# Fitting a helical minibinder to a basic, aromatic patch on an ASCH domain

How do you grip a surface rich in arginine, lysine and tyrosine? The basic side chains invite acidic partners, but they are flexible and well hydrated, and their long stems need nonpolar company too. The tyrosine rings and nearby backbone call for close fit and well-aimed hydrogen bonds.

The target is an ASCH domain-containing protein from Companilactobacillus: MKLTEIYNPKLPIILLSLRSEYARKIILGEQTVEHRKRFLHTECQAIIYSSGEDKSISLFLNLGKPRTVEDGYEMSIISHTELANEISLDTVQRNFPKFKVPRSYIYLDKPDKADLLNYFLQQQVKAL

The starting binder has 83 residues: MSELEEEYREMTDEEAMIALEKLYQEVQEKLFEAEDKGDAEAAEFYDGFLNAIDEGGPASHEELLAYVLRFMKFEERKAKAAQ

The predicted pose of the binder on its target:
């Protein structure tokens, strides 16, 4: 099954940088909320770049509508999906030489990101 | 700019946070464009701008306006230099 089969084109999709430690906690079900000082103000979908140790993409999230908290926003992690095959930063950059890791996140549903988004959407997801 | 100053003074904290997020995203895209074009001066400005926000960001609505005005002045100078 490809990621495009679970992608909802009516919602925003971002590429979100997240430390490898927290990406692993999400996969293990140990983290169910994401917190950000700055964030978009609707529910969204996120392709995760795992920064630090991993330097790769292997995770897709559905994030709930942000709620305002004392120092920013909290989003429930509604669901997570792992890619069948992890994509290293090097592999992304070979296919997209101008690719830059976002500082926090970038929108992927812009016209100039269409090829990059399609590349991620064609990836196989883990069963179940 | 007394109208703009009043606008930013009257914002709620939530409105200011949304405005800051929009500013950050715009500057990040400008940085990517400057790097793609090899515009080193613009890339240095945008990178430094984003670093300043990341290191502490505006602590008040007045500081947020100062960031906005600094960005607008740079964009105005770039537009004039392109004429």
């Amino acid at each position: 099954m490809k990621l495009t089969e679970i992608y909802n084109p009516k919602l925003p999709i971002i590429l979100l940088s997240l430390r490898s430690e927290y990406a692993r906690k999400i996969i293990l079900g140990e983290q169910t909320v994401e917190h950000r000082k700055r964030f978009l103000h609707t529910e969204c979908q996120a392709i995760i770049y795992s920064s630090g140790e991993d330097k790769s993409i292997s995770l897709f999230l559905n994030l709930g509508k942000p709620r305002t908290v004392e120092d920013g926003y909290e989003m429930s992690i509604i669901s997570h999906t792992e890619l069948a095959n992890e994509i290293s930063l090097d592999t992304v950059q070979r296919n997209f030489p101008k690719f830059k890791v976002p500082r926090s996140y970038i929108y992927l549903d812009k016209p100039d990101k269409a090829d990059l988004l399609n590349y991620f959407l064609q990836q196989q997801v883990k069963a179940l | 700019m007394s109208e703009l100053e009043e606008e930013y003074r009257e914002m709620t904290d939530e409105e200011a946070m949304i405005a800051l997020e929009k500013l950050y995203q715009e500057v990040q895209e400008k940085l990517f464009e400057a790097e793609d074009k090899g515009d080193a001066e613009a890339a240095e400005f945008y990178d430094g701008f984003l670093n300043a926000i990341d290191e502490g960001g505006p602590a008040s609505h007045e500081e947020l306006l100062a960031y906005v005005l600094r960005f607008m002045k740079f964009e105005e100078r770039k537009a004039k230099a392109a004429q």

Every structure and binding outcome here is computed rather than measured.

At the start, binder helix 2 runs past the target's R38, K100, Y105 and Y107, while helix 3 meets its R38 and R103. Each trial makes swaps in the incumbent, the best design so far.

## Trial 1

With E29Q+D36S, predicted association with the target deteriorates sharply. Binder E29 pairs with target K113 despite the like charge of target D112 nearby, and binder D36 grazes target K98 and K100. The variant has no reliable placement. Removing acids beside lysines may cost more than relieving the repulsion gains.

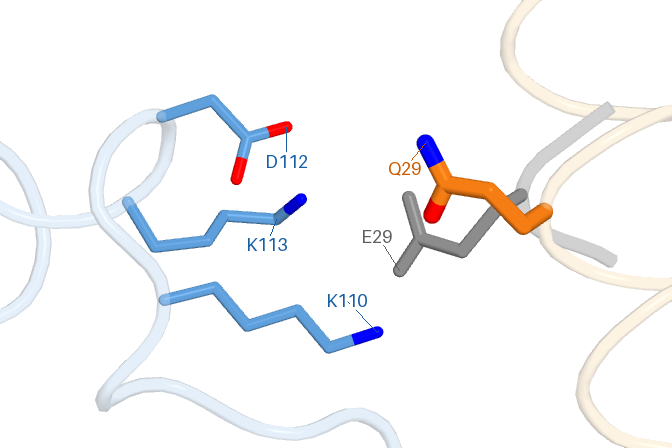
E29Q near target K110, D112 and K113, with the old side chain gray, the new one orange and target residues blue. Here and below, any dashes link polar atoms that lie close in one sampled model; the discussion ignores those that don't recur across predictions.

## Trial 2

Following E7K+F32Y+V68A+F74I, the binder is expected to bind far less tightly, and its position becomes uncertain. Of the original residues, only F32 has a steady contact, against target K100. The added hydroxyl might suit that spot poorly, but the other swaps could act through the fold.

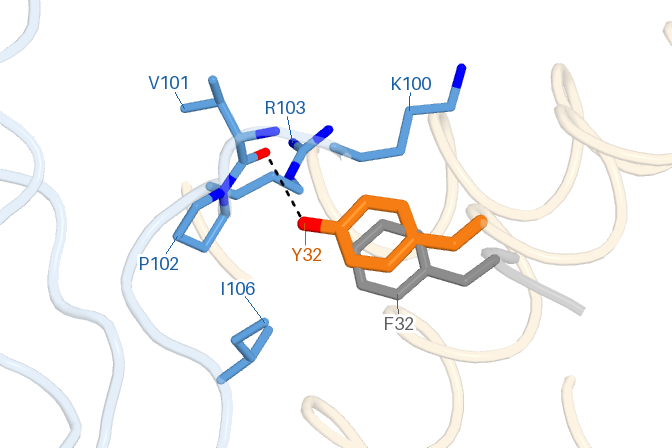
F32Y beside target K100, P102 and I106.

## Trial 3

The binder carrying E21R+L50V is predicted to underperform the incumbent badly, with no dependable docking. Binder E21 hydrogen-bonds to target Y105 and Y107, and L50 rests on target R103. Arginine brings positive charge toward a basic surface, while valine has less reach; either could hurt.

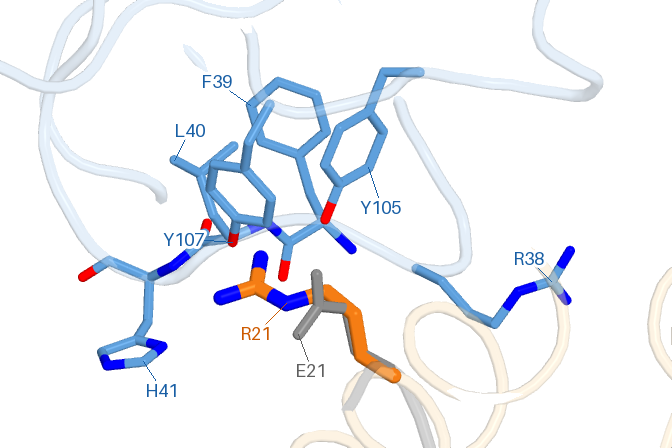
E21R, overlaid on the earlier pose, near target R38, Y105 and Y107.

## Trial 4

Compared with the incumbent, the binder carrying E10N+M17A shows a gain in predicted affinity. Position 10 stays off the interface. M17 lies against target Y73, whereas alanine only brushes Y73 and H41. Binder D36 now meets target K98, and E21 loses its bond to target Y107. The methionine contact appears dispensable, and both swaps carry forward.

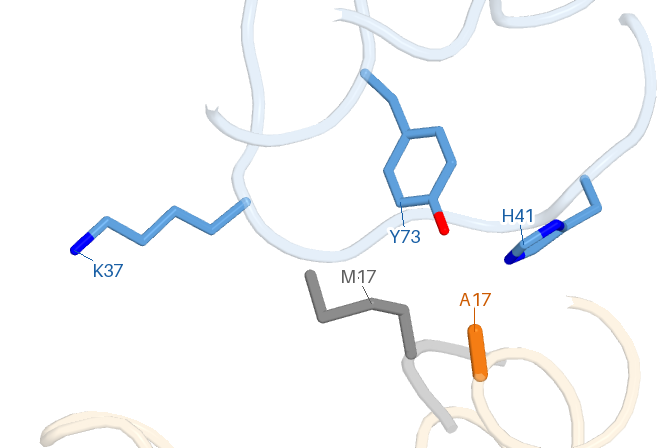
M17A near target H41 and Y73.

## Trial 5

According to the prediction, Q25Y+F32N makes the binder much worse at holding the target, leaving no trustworthy pose. Binder Q25 hydrogen-bonds to the target's Y105 backbone and lies against Y105 and Y107, while F32 covers target K100 and I106. Tyrosine cannot reproduce the amide's geometry, and asparagine offers little nonpolar surface, so both are suspects.

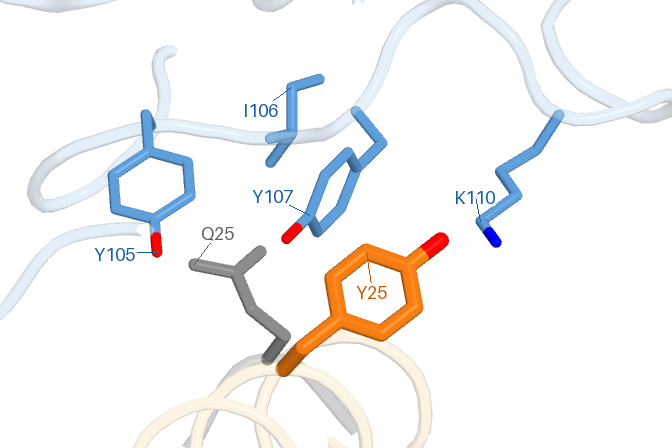
Q25Y beside target Y105 and Y107.

## Trial 6

Assuming the binder acquires E14A+L20A+Y24V+I53Y, the modelled complex is far less stable and its arrangement unclear. E14 only skims target H41, but L20, Y24 and I53 together cradle target R38. Shrinking two walls of that cradle and enlarging the third probably spoils its fit around the arginine.

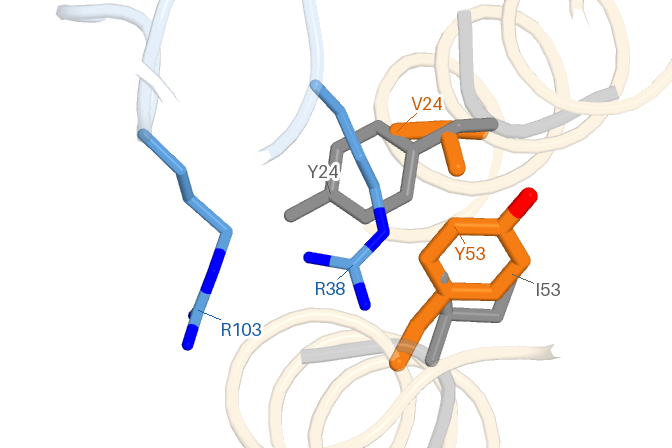
I53Y and Y24V with target R38 and R103.

## Trial 7

With D47E+P58K+H61R+M72E, predicted association improves. Binder position 47 trades its salt bridge to target R103 for a glancing contact, and positions 61 and 72 remain away from the target. Unlike the proline, K58 reaches the target's T68, V69 and E70, if lightly. A lysine near that acidic loop may help, though its effect is not isolated. All four swaps are kept.

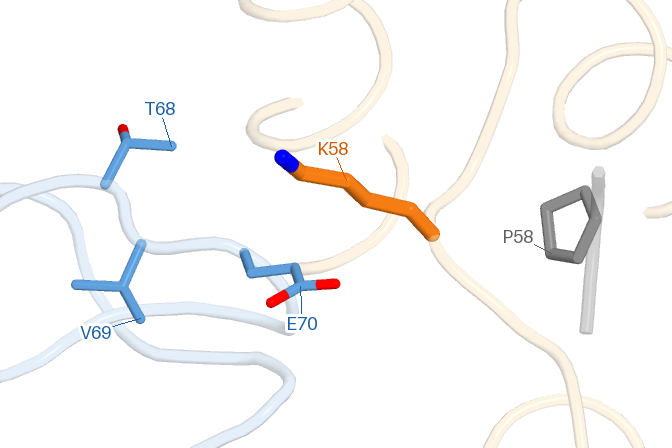
P58K near target T68, V69 and E70, with the old binder overlaid on the new pose.

## Trial 8

Following E7K+F49L+F71Y+F74I, the binder is expected to bind more tightly, and it becomes the incumbent. None of these positions holds a lasting target contact before or after, and binder E21 stops leaning on target Y105, so the contacts do not explain the gain. E7K and F74I also appear in trial 2, which points suspicion there toward F32Y or V68A.

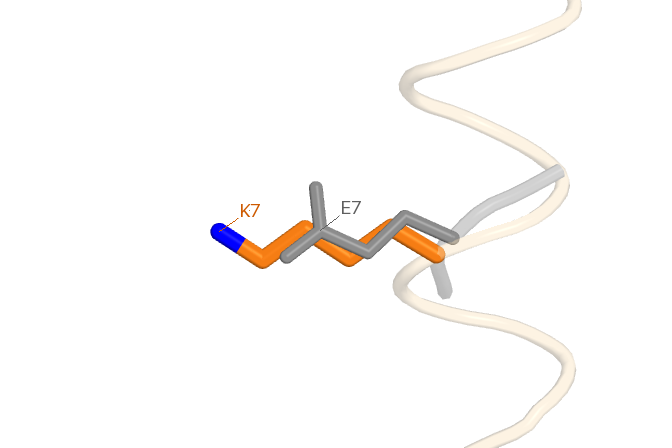
E7K, with no target residue close enough to draw.

## Trial 9

The binder carrying L31N+L50I falls far below the incumbent in predicted binding. Position 31 loses its faint touch on target R103, while I50 still rests against that arginine. Binder E35 gains a salt bridge to target K100, but Y24 loses its hydrogen bond to R103. Asparagine and the beta-branched isoleucine both favor helices less than leucine, and may unsettle the seat for R103.

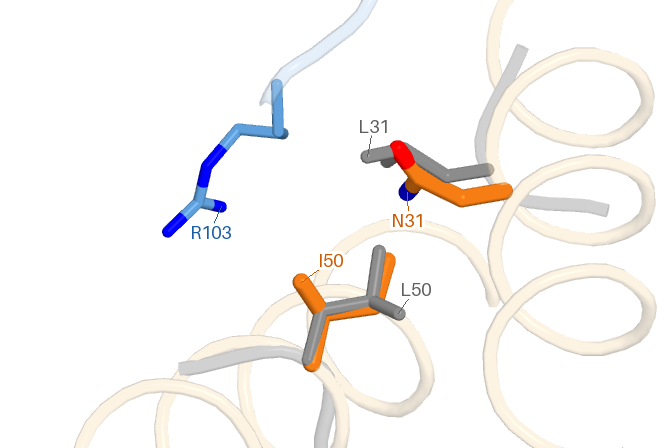
L50I and L31N around target R103.

## Trial 10

Relative to the incumbent, the binder carrying I18M+E21Y+E35K+E47G shows a large loss of predicted affinity and cannot be placed reliably. In the incumbent, I18 contacts target H41, and E21 forms a salt bridge with target R38, touches F39 and hydrogen-bonds to Y105. Tyrosine forfeits that charge pairing. Binder E35 and E47 only graze target K100 and R103, but replacing them further reduces the negative charge facing this basic patch.

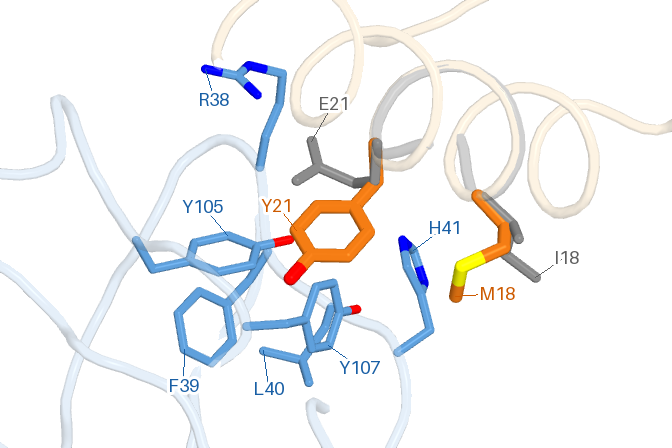
E21Y and I18M, overlaid on the earlier pose, near target R38, H41 and Y105.

## Trial 11

According to the prediction, L4R+L31Y makes the binder better at holding the target, so both swaps stay. Position 4 is off the interface either way, and Y31 gives up leucine's slight contact with target R103, so no new contact accounts for the result. Since N31 loses that same touch, it is unlikely to explain trial 9.

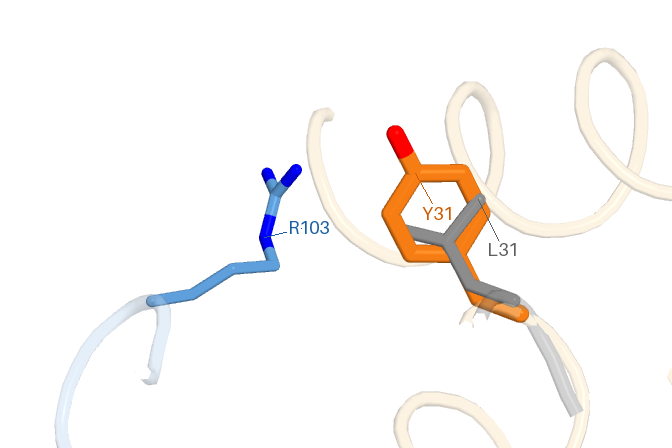
L31Y near target R103.

## Trial 12

Assuming the binder acquires L20F+E21L, the complex is predicted to be much less stable, with no convincing pose. Both original residues contact target R38. Leucine at 21 can supply neither the salt bridge nor the hydrogen bond to target Y105, and phenylalanine at 20 may fit the arginine's cradle less well.

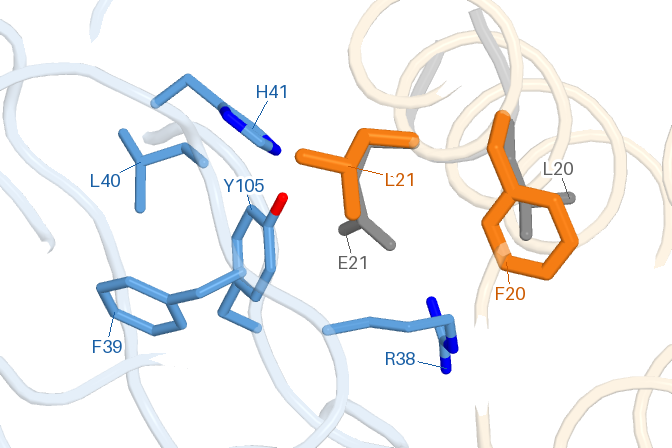
E21L and L20F, overlaid on the earlier pose, near target R38, F39 and Y105.

## Trial 13

With E47K+I53N, modelled association weakens greatly. K47 skims target R103 as glutamate does, but now with like charge. N53 keeps contact with target R38 and adds a hydrogen bond, as does the binder's G57 backbone. Meanwhile, binder E21 leaves target R38 and F39 for Y105 and Y107. The new hydrogen bonds may be poor payment for a lost salt bridge and a less hydrophobic cradle.

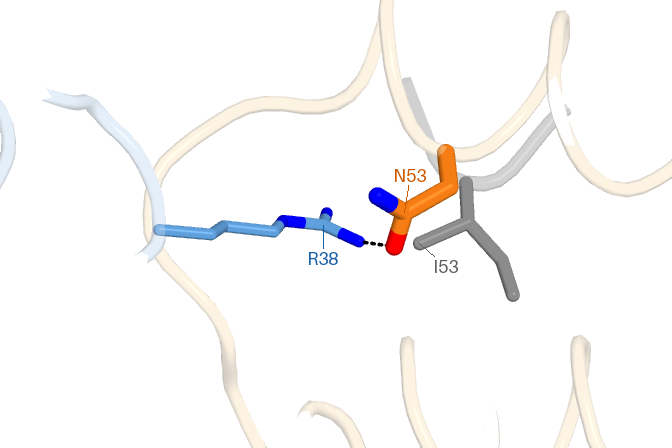
I53N beside target R38.

## Trial 14

Following Y24W+D36E, the binder is expected to bind less tightly. W24 spreads across target R38, R103 and S104 but lacks tyrosine's hydrogen bond to R103. E36 moves its salt bridge from target K100 to K98, and binder E21 again abandons R38 for Y105 and Y107. Broader ring contact apparently fails to make up for the altered polar pairings.

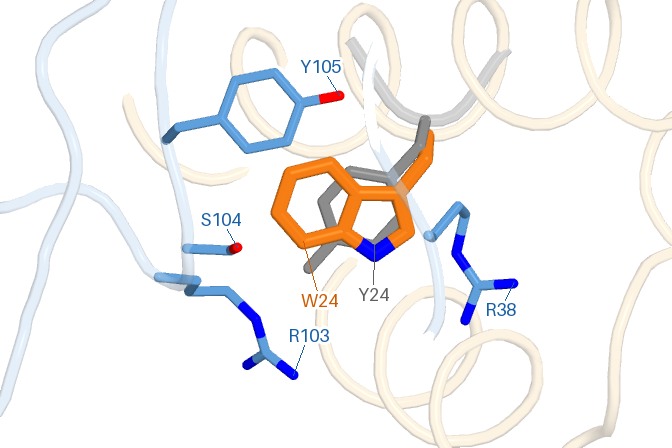
Y24W among target R38, R103 and S104.

## Trial 15

The binder carrying L20F+F32H trails the incumbent by a wide margin in predicted binding. F20 still meets target R38, and H32 still meets K100. The binder's E35, D36 and G56 gain contacts with target lysines and E29 moves clear of target D112, but binder K58 loses contact with target G72. These shifts do not clearly explain the drop, though histidine may be too polar a cover for the lysine's stem.

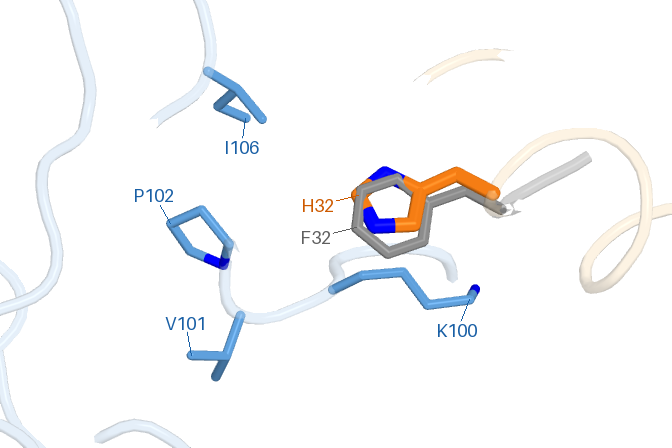
F32H near target K100, P102 and I106.

## Trial 16

Against the incumbent, the binder carrying Q25H+Q28N shows a steep loss of predicted affinity. H25 still lies against target Y105 and Y107 and hydrogen-bonds to Y105. Binder Q28 bonds to the backbone of target R103 and Y105, but N28, one methylene shorter, only brushes R103 and I106. That lost reach is the likeliest cause, and easing binder E29's repulsion from target D112 does not compensate.

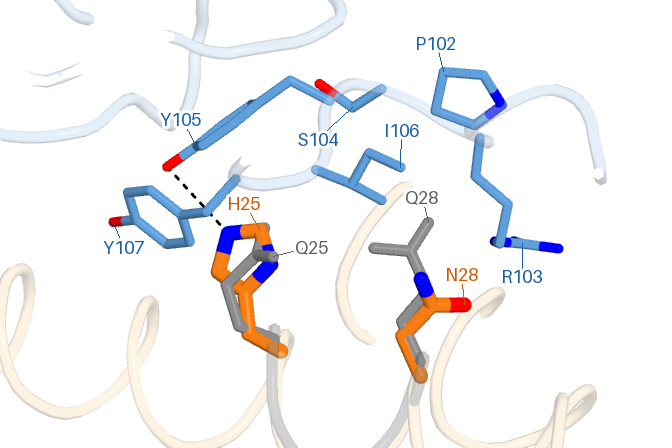
Q25H and Q28N along target R103 to Y107.

## Trial 17

According to the prediction, A17E+K58P makes the binder far worse at holding the target, and the pose becomes doubtful. In the incumbent, K58 hydrogen-bonds to the target's V69 backbone and rests on G72 and Y73. Proline cannot donate such a bond. Glutamate at 17 also puts a charge beside target H41 and Y73, so the blame may be shared.

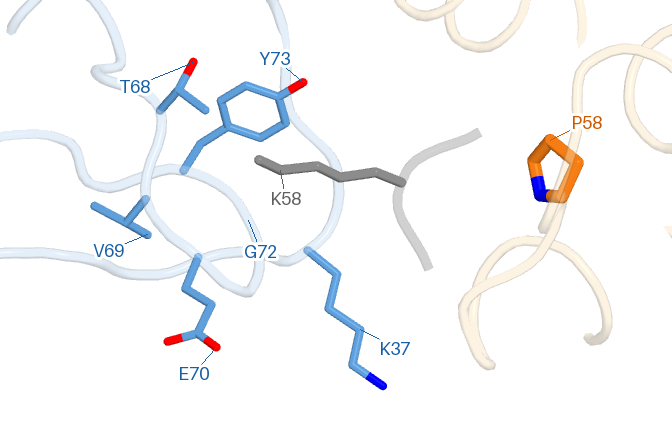
K58P, overlaid on the earlier pose, near target V69, G72 and Y73.

## Trial 18

Assuming the binder acquires E21I+D36K+E47D+G56N, the computed complex is far less stable and lacks a well-defined pose. The swaps remove the acids through which binder E21 pairs with target R38 and D36 with target K100, and K36 could repel its former partner. Binder E47 and G56 only graze target R103 and K37, making them less obvious suspects.

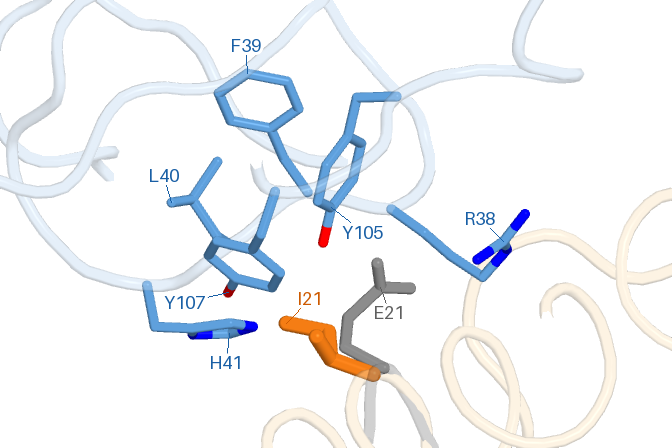
E21I, overlaid on the earlier pose, near target R38, F39 and Y105.

## Trial 19

With Q25M+L50Y+D54Q+K58S, predicted association drops steeply, and no credible docking emerges. Methionine lacks Q25's amide for the target's Y105 backbone, and tyrosine may crowd target R103. Glutamine cannot form D54's salt bridges to target R38 and R103, while serine probably falls short of target V69. Any of these could contribute.

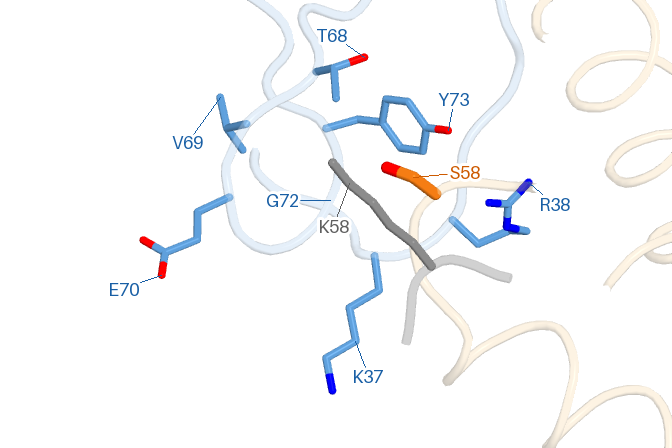
K58S near target V69, G72 and Y73.

## What this target wants

The best design comes from trial 11 and carries the swaps of trials 4, 7, 8 and 11. It has a confidently modelled interface and far better predicted binding than the start.

Final sequence: MSEREEKYRNMTDEEAAIALEKLYQEVQEKYFEAEDKGDAEAAEFYEGLLNAIDEGGKASREELLAYVLRYEKIEERKAKAAQ

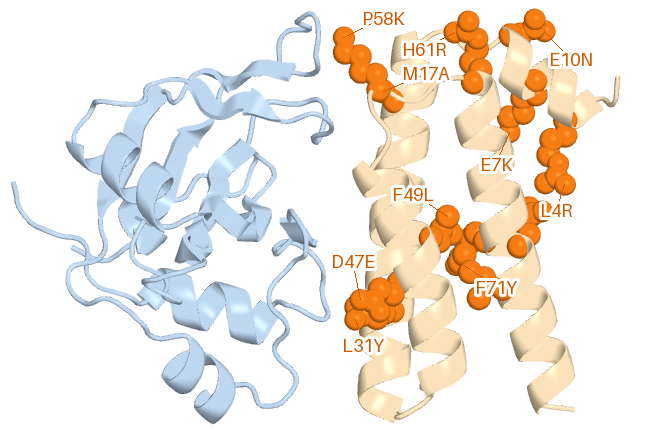
The final complex, with the target pale blue, the binder pale orange and side chains that differ from the start as orange spheres.

The predictions favor giving the target's arginines both nonpolar cover and acidic partners. Binder L20, Y24 and I53 cradle R38, while E21 and D54 pair with its charge. Target R103 rests on binder L50, shares D54, and hydrogen-bonds with Y24 and N51.

They also favor glutamines at binder 25 and 28 to reach the target backbone at R103 and Y105, phenylalanine at 32 and aspartate at 36 for target K100, and an acid at 29 near target K110. At the edges, binder I18 meets target H41, a small residue suffices at 17, and lysine at 58 reaches target V69, G72 and Y73.

The modelled results argue against removing the interface acids, adding positive charge opposite the basic residues, shortening Q28, or changing the shape and polarity of the side chains around the arginines. Every trial combines swaps, so these preferences remain inferences. The predicted gains come from changes at the rim and away from the interface, with the central side chains left intact.